Client: Which surface does my nanobody cover on the FKBP-type domain of FkpA, the peptidyl-prolyl isomerase from Buchnera aphidicola subsp. Schizaphis graminum?
Target: NAEITVHYKGSLINGTEFDSSYKRGKPITLMLKDVILGWQEGLKYIKKGGKIKLIIPPNLGYGSNRINEIPANSILIFDIELLDIKNI
Starting nanobody: DVQLVESGGGLVQAGGSLRVSCAASGRTSSIKAMGWFRQAPGKEREFVAAIIWSSGDTYYADSVKGRFTISRDSAKNTVYLQMNSLKPEDTAVYYCAAAVKLIGFILDRESRYQYWGQGTQVTVSS

Modelled complex:
């Protein structure tokens, strides 16, 4: 299992930003297995220090769940900077 | 699915310390993060602290940094908030919250948590 440390920004297709580690002023560390499927698949293509833009269909994101400012069946756009990755 | 029960609230003098606890039961294996929020009379509920369950990474509101510490005991499915150097403005009902799905990773918003406890009163006398 991998532990990742990232900076990221999440937005909807219409440009509405719903999440940003940059606005909190620090990166987040979490287990890869605990993130949405779109992140798990997408982060296979970058290494420590890399950046990627992921366009995530609903079935790899939050699906039919409406979550505050994120409508059900939303396409998610994440800009992710992988700062560290460790196998645990 | 997940039930949260806070305990440990009470009356404490300014400058003192208090530790509150939140025990989770039910489908606790689904917990991805836990947090503490507080609500003073007449105010909106505000974020206090959060912890990512698997990594132990912690987050704090600016108003409590350096004074409060969130920690967890994974074996007991319990999260703790150690509150030191308490001030009268820390007086509030403290609520425990659990996220079973990480929706983005902003842990300082109520909308990111799916389960909530009933709260425990903390009163700091001057």
């Amino acid at each position: 299992n991998a532990e990742i440390t990232v900076h990221y920004k999440g937005s909807l297709i219409n440009g509405t930003e719903f999440d940003s580690s940059y606005k909190r002023g620090k990166p987040i560390t979490l287990m890869l297995k605990d993130v949405i499927l779109g992140w798990q698949e997408g982060l296979k293509y970058i290494k420590k220090g890399g950046k990627i833009k992921l366009i995530i269909p609903p079935n790899l994101g939050y699906g039919s769940n409406r979550i505050n400012e994120i409508p059900a069946n939303s396409i998610l756009i994440f800009d992710i900077e992988l700062l560290d990755i460790k196998n645990i | 699915d997940v039930q949260l029960v806070e305990s440990g609230g009470g009356l404490v003098q300014a400058g003192g310390s208090l530790r509150v606890s939140c025990a989770a039961s039910g489908r606790t294996s689904s917990i991805k993060a836990m947090g503490w929020f507080r609500q003073a009379p007449g105010k909106e509920r505000e974020f206090v602290a959060a912890i990512i369950w698997s990594s132990g990474d912690t987050y704090y509101a600016d108003s409590v940094k350096g004074r409060f510490t969130i920690s967890r005991d994974s074996a007991k499915n319990t999260v703790y908030l150690q509150m030191n150097s308490l001030k009268p403005e820390d007086t509030a009902v403290y609520y425990c919250a659990a996220a079973v799905k990480l929706i983005g990773f902003i842990l300082d918003r109520e909308s990111r948590y799916q389960y909530w406890g009933q709260g425990t009163q903390v009163t700091v006398s001057s």

Consultant: Numbering each chain sequentially, the binder's CDR2 lies along target residues K26 to M31, and its CDR1 meets D34. CDR3 reaches a hollow lined by the target's Y8, V35 and W39, and the loop from Y62 to E69. All structures and binding changes here are computed, not measured.

Client: With the starting design as the template, does K32R in CDR1 weaken or strengthen the association?

Consultant: It is predicted to weaken it. The binder's K32 rests against the target's D34 and forms a salt bridge with it. Arginine keeps the charge but yields no reliable pose, suggesting that charge alone is not enough here.

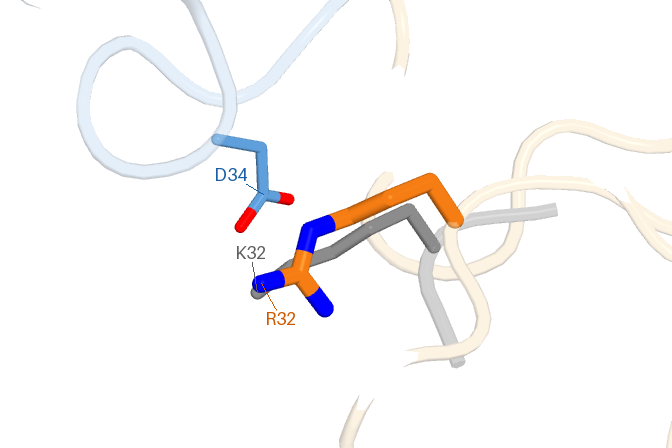
K32R beside target D34, with the old side chain gray, the new one orange and target residues blue. Each close-up shows one of several predicted models, with close polar atoms joined by dashes; the text goes by what most predictions agree on, which may be fewer bonds.

Client: Would K32M, together with K101L in CDR3, help or hurt?

Consultant: Hurt, the prediction says. Methionine cannot form the salt bridge to D34, and leucine replaces a lysine that only grazes the target's N65. The complex cannot be modelled with confidence, and neither mutation can be blamed alone.

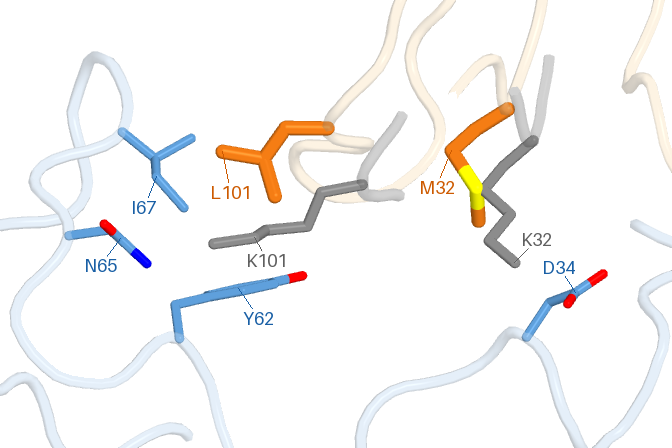
K32M and K101L with target D34, Y62, N65 and I67.

Client: Will Y59F in CDR2 let the binder engage more strongly?

Consultant: Yes, more strongly, as modelled, so it enters the template. Both rings lie against the target's K26 and I28. The contacts don't explain the gain, though shedding a hydroxyl may suit the nonpolar parts of those side chains.

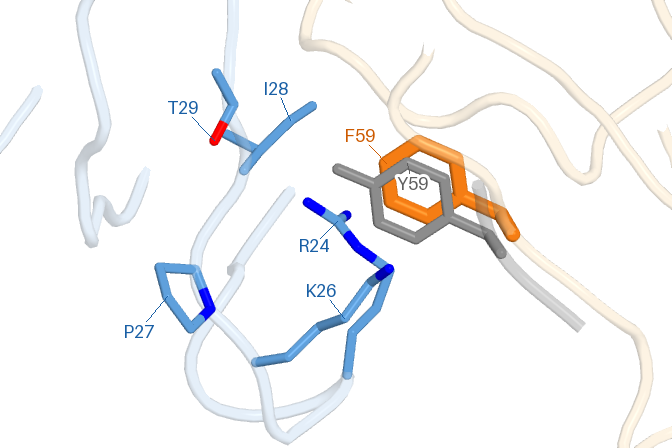
Y59F with target R24 and K26 to T29.

Client: Does G104P in CDR3 raise, lower or preserve binding?

Consultant: It raises predicted binding and is kept. Glycine's backbone hydrogen bond to the target's Y62 gives way to light contacts with D19, Y62, I67 and I70. These hardly account for an improvement; proline may instead stiffen the loop in a useful shape.

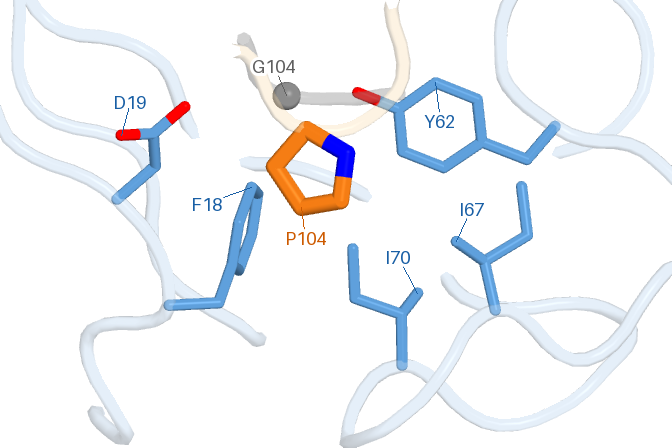
G104P with target F18, D19, Y62, I67 and I70.

Client: What is the consequence of I103P, next door?

Consultant: Reduced binding is expected, so I103 stays. Isoleucine packs against the target's I36, Y62 and I67, whereas proline offers just a backbone hydrogen bond to Y62. The binder's L102 gains contact with D34, and its I106 a backbone bond to D19, but these apparently cannot replace the hydrophobic packing.

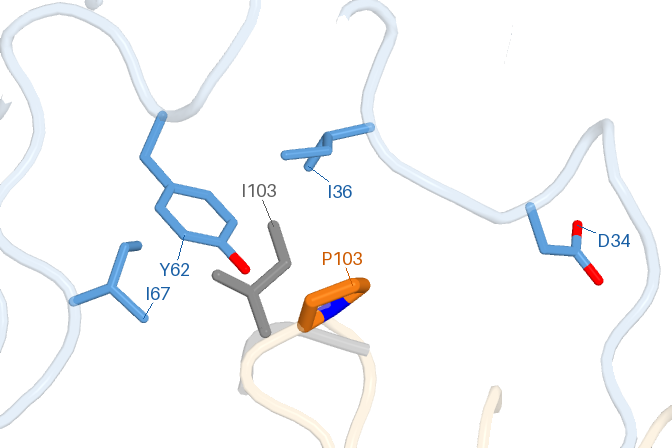
I103P with target D34, I36, Y62 and I67.

Client: Does S54N in CDR2 weaken or strengthen the association?

Consultant: It strengthens it in the prediction and joins the template. Like serine, asparagine lies against the target's M31 and hydrogen-bonds to D34. The binder's neighbouring S55 now also touches L30, so the longer side chain may seat the loop better.

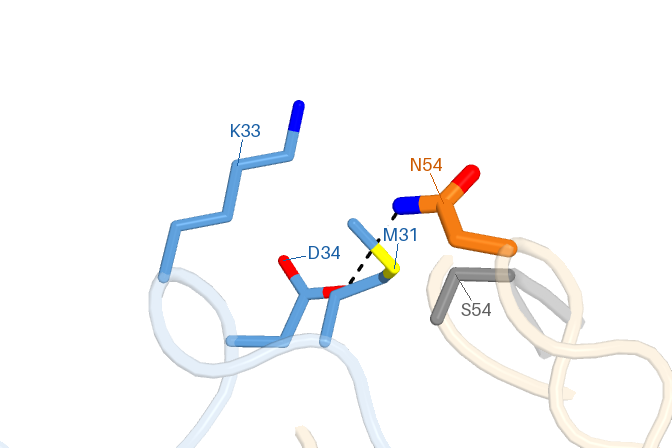
S54N with target M31, K33 and D34.

Client: Would I52R, in the same loop, help or hurt?

Consultant: Hurt badly, by the computed result. The binder's I52 sits against the target's L30, and with arginine no credible pose emerges. A long, charged side chain is probably ill suited to that hydrophobic spot.

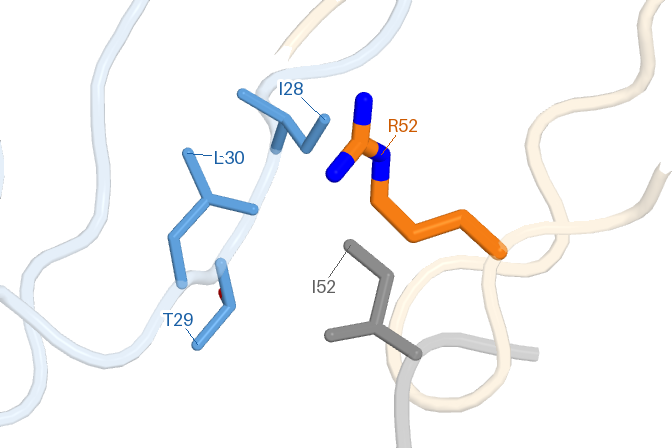
I52R with target I28, T29 and L30.

Client: Will P104S with R112Q, both in CDR3, let it engage more strongly?

Consultant: No, less strongly, as predicted. In the current template, P104 brushes the target's Y8, and R112 brushes I67 and N68. Serine makes faint contact with Y62 and I67, while glutamine finds no lasting partner. The binder's K32, I103 and F105 gain some packing, but S55 loses L30. A looser loop could be responsible, though this step cannot separate the mutations.

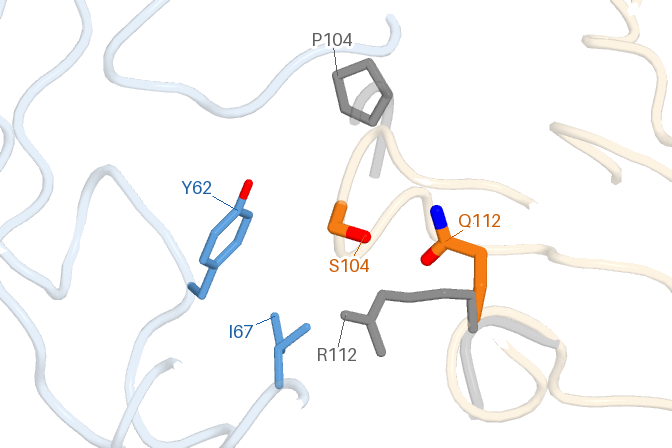
P104S and R112Q with target Y62 and I67, the old binder laid onto the new pose.

Client: Does D57P in CDR2 raise, lower or preserve binding?

Consultant: It lowers predicted binding sharply. In the template, D57 forms a salt bridge with the target's K26, packs against T29 and hydrogen-bonds to its backbone. Proline has no charge or polar side chain to offer and may distort the loop. It gives no dependable pose.

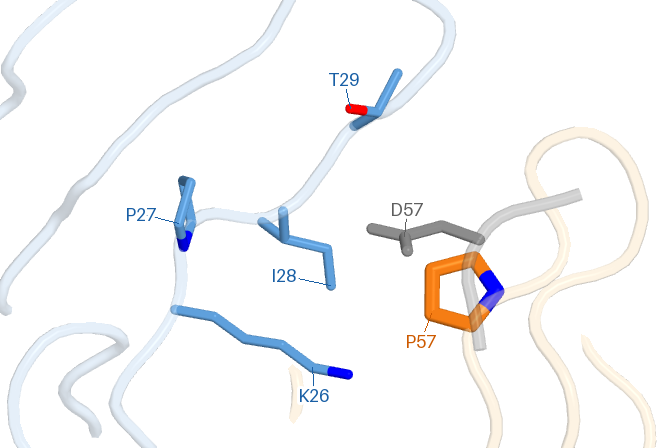
D57P with target K26 to T29.

Client: What is the consequence of D57S?

Consultant: Greatly reduced binding, in the model. Serine is small and polar, yet it only skims T29, losing both the hydrogen bond and the salt bridge to K26. Polarity alone seems insufficient.

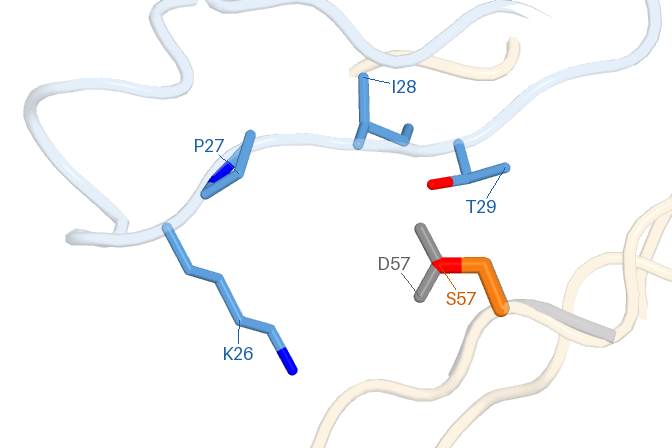
D57S with target K26 to T29.

Client: Does D57E weaken or strengthen the association?

Consultant: It is predicted to weaken it greatly. Glutamate keeps the salt bridge to K26 and packs against the target's I28, while the binder's I103 gains contact with I67. But the hold on T29 is gone. I infer that aspartate has the right length to reach K26 and the T29 backbone together.

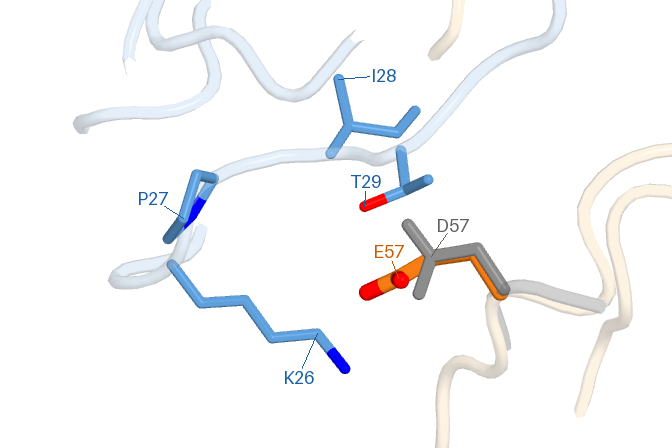
D57E with target K26 to T29.

Client: Would K32W in CDR1 plus I103Y in CDR3 help or hurt?

Consultant: Hurt considerably, the prediction says. The template has K32 paired with the target's D34 and I103 against Y62. With both aromatic replacements, no trustworthy pose is found. Lost charge or crowding could explain it, and either mutation could be the cause.

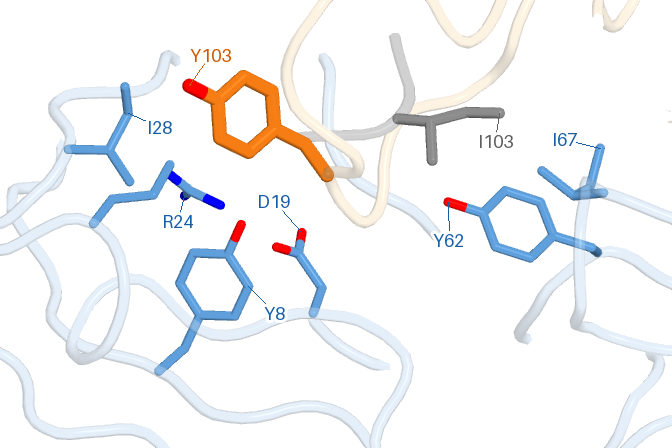
I103Y with target Y8, D19, R24, I28, Y62 and I67.

Client: Will K32A let it engage more strongly?

Consultant: No, much less strongly, as modelled. Alanine touches D34 without a salt bridge, and the binder shifts. Its S29, K101 and L102 gain hydrogen bonds at the target's K33 and D34, but CDR2 loosens: N54 loses its bond to D34, S55 its contact with L30, and D57 its salt bridge to K26. Lysine may help position the whole binder.

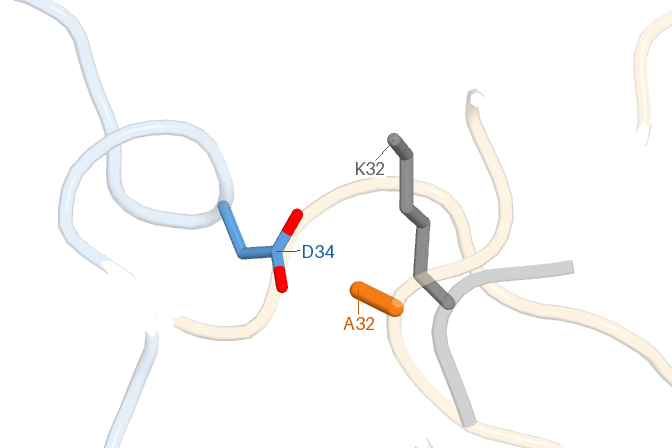
K32A beside target D34.

Client: Does D57Y raise, lower or preserve binding?

Consultant: It lowers it steeply in the prediction, leaving no convincing pose. A bulky, neutral ring presumably cannot reproduce aspartate's grip on K26 and T29. The template keeps D57.

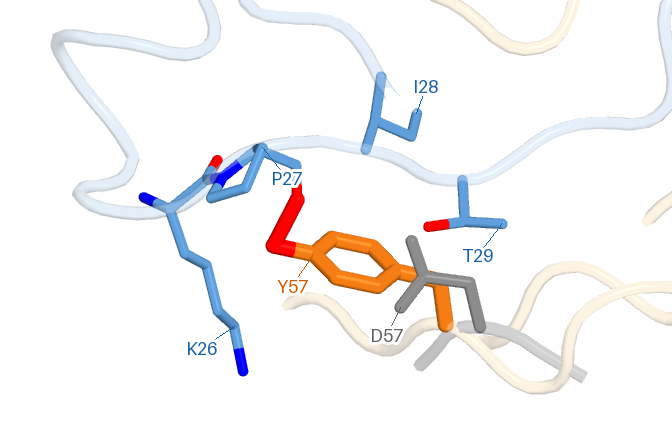
D57Y with target K26 to T29.

Client: What is the consequence of L102R with I106E, both in CDR3?

Consultant: Greatly enhanced binding is predicted, and both enter the template. L102 packs against the target's L30, whereas arginine lies along D34, V35 and I36 and hydrogen-bonds to the backbone of K33 and V35. Its long side chain and hydrogen-bond donors suit exposed backbone carbonyls.

E106 keeps isoleucine's packing and backbone bond with the target's D19 and adds F18, although it brings like charges close together at D19. The binder's K32 and I103 also gain packing on D34, and I103 forms a backbone-to-backbone bond with it. Arginine's new bonds are a plausible explanation, but neither mutation is tested alone.

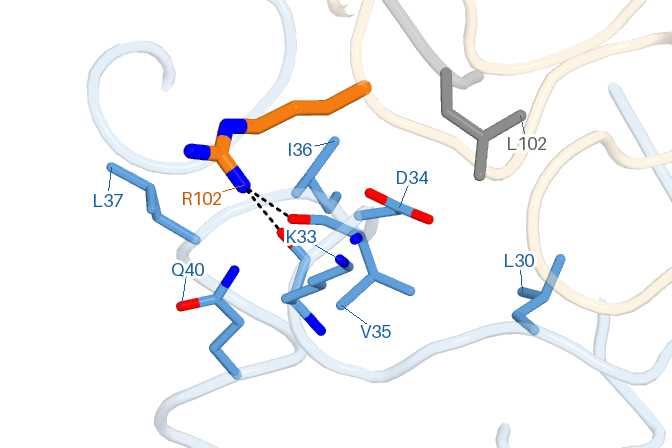
L102R with target L30, K33 to L37 and Q40.

Client: Does N54E in CDR2 with E106Y in CDR3 weaken or strengthen the association?

Consultant: It weakens it, by prediction, so neither is kept. Glutamate at 54 packs against the target's M31 and K33 but loses the hydrogen bond to D34, an acid it may repel. Tyrosine at 106 still lies on F18 and D19 and removes the charge conflict, yet loses the backbone bond to D19. Either loss might matter.

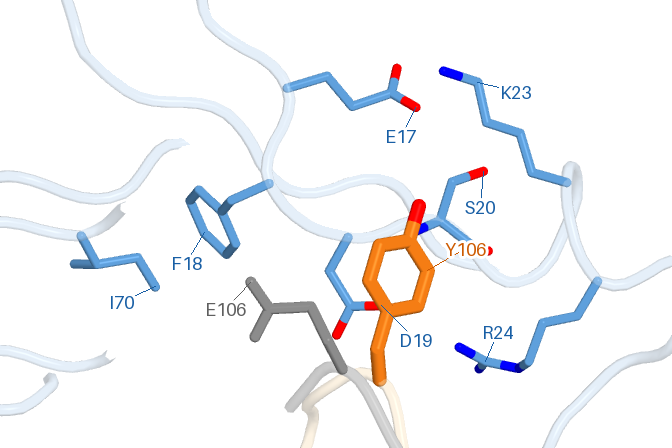
E106Y with target E17 to S20, K23, R24 and I70.

Client: Which design comes out best?

Consultant: The template carrying S54N, Y59F, L102R, G104P and I106E. It has a confidently modelled interface and is predicted to bind far better than the start.
Final nanobody: DVQLVESGGGLVQAGGSLRVSCAASGRTSSIKAMGWFRQAPGKEREFVAAIIWNSGDTFYADSVKGRFTISRDSAKNTVYLQMNSLKPEDTAVYYCAAAVKRIPFELDRESRYQYWGQGTQVTVSS

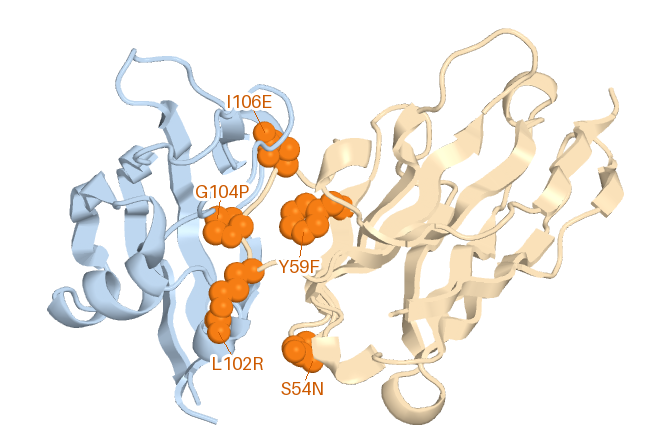
The final complex, with the target pale blue, the binder pale orange and the side chains that differ from the start as orange spheres.

Client: What does this target want from a binder?

Consultant: Along the target's K26 to M31, the predictions favor a closely fitted CDR2: aspartate at 57 to join K26 and the T29 backbone, hydrophobic I52 and F59 against I28, L30 and K26, and a neutral hydrogen-bonding asparagine at 54 facing D34. In CDR1 they favor lysine at 32, although in the final model it packs against D34 without the salt bridge.

In CDR3, they favor R102, introduced together with E106, reaching the target's backbone at K33 and V35. Beside it they favor isoleucine at 103, which ends up against L30, D34 and V35, and proline at 104, now nestled against Y8, W39 and F78. The binder's R109, S111 and R112 hold the loop from Y62 to E69.

They argue against arginine at 52, proline at 103, and replacing K32 or D57, even with a residue of the same charge.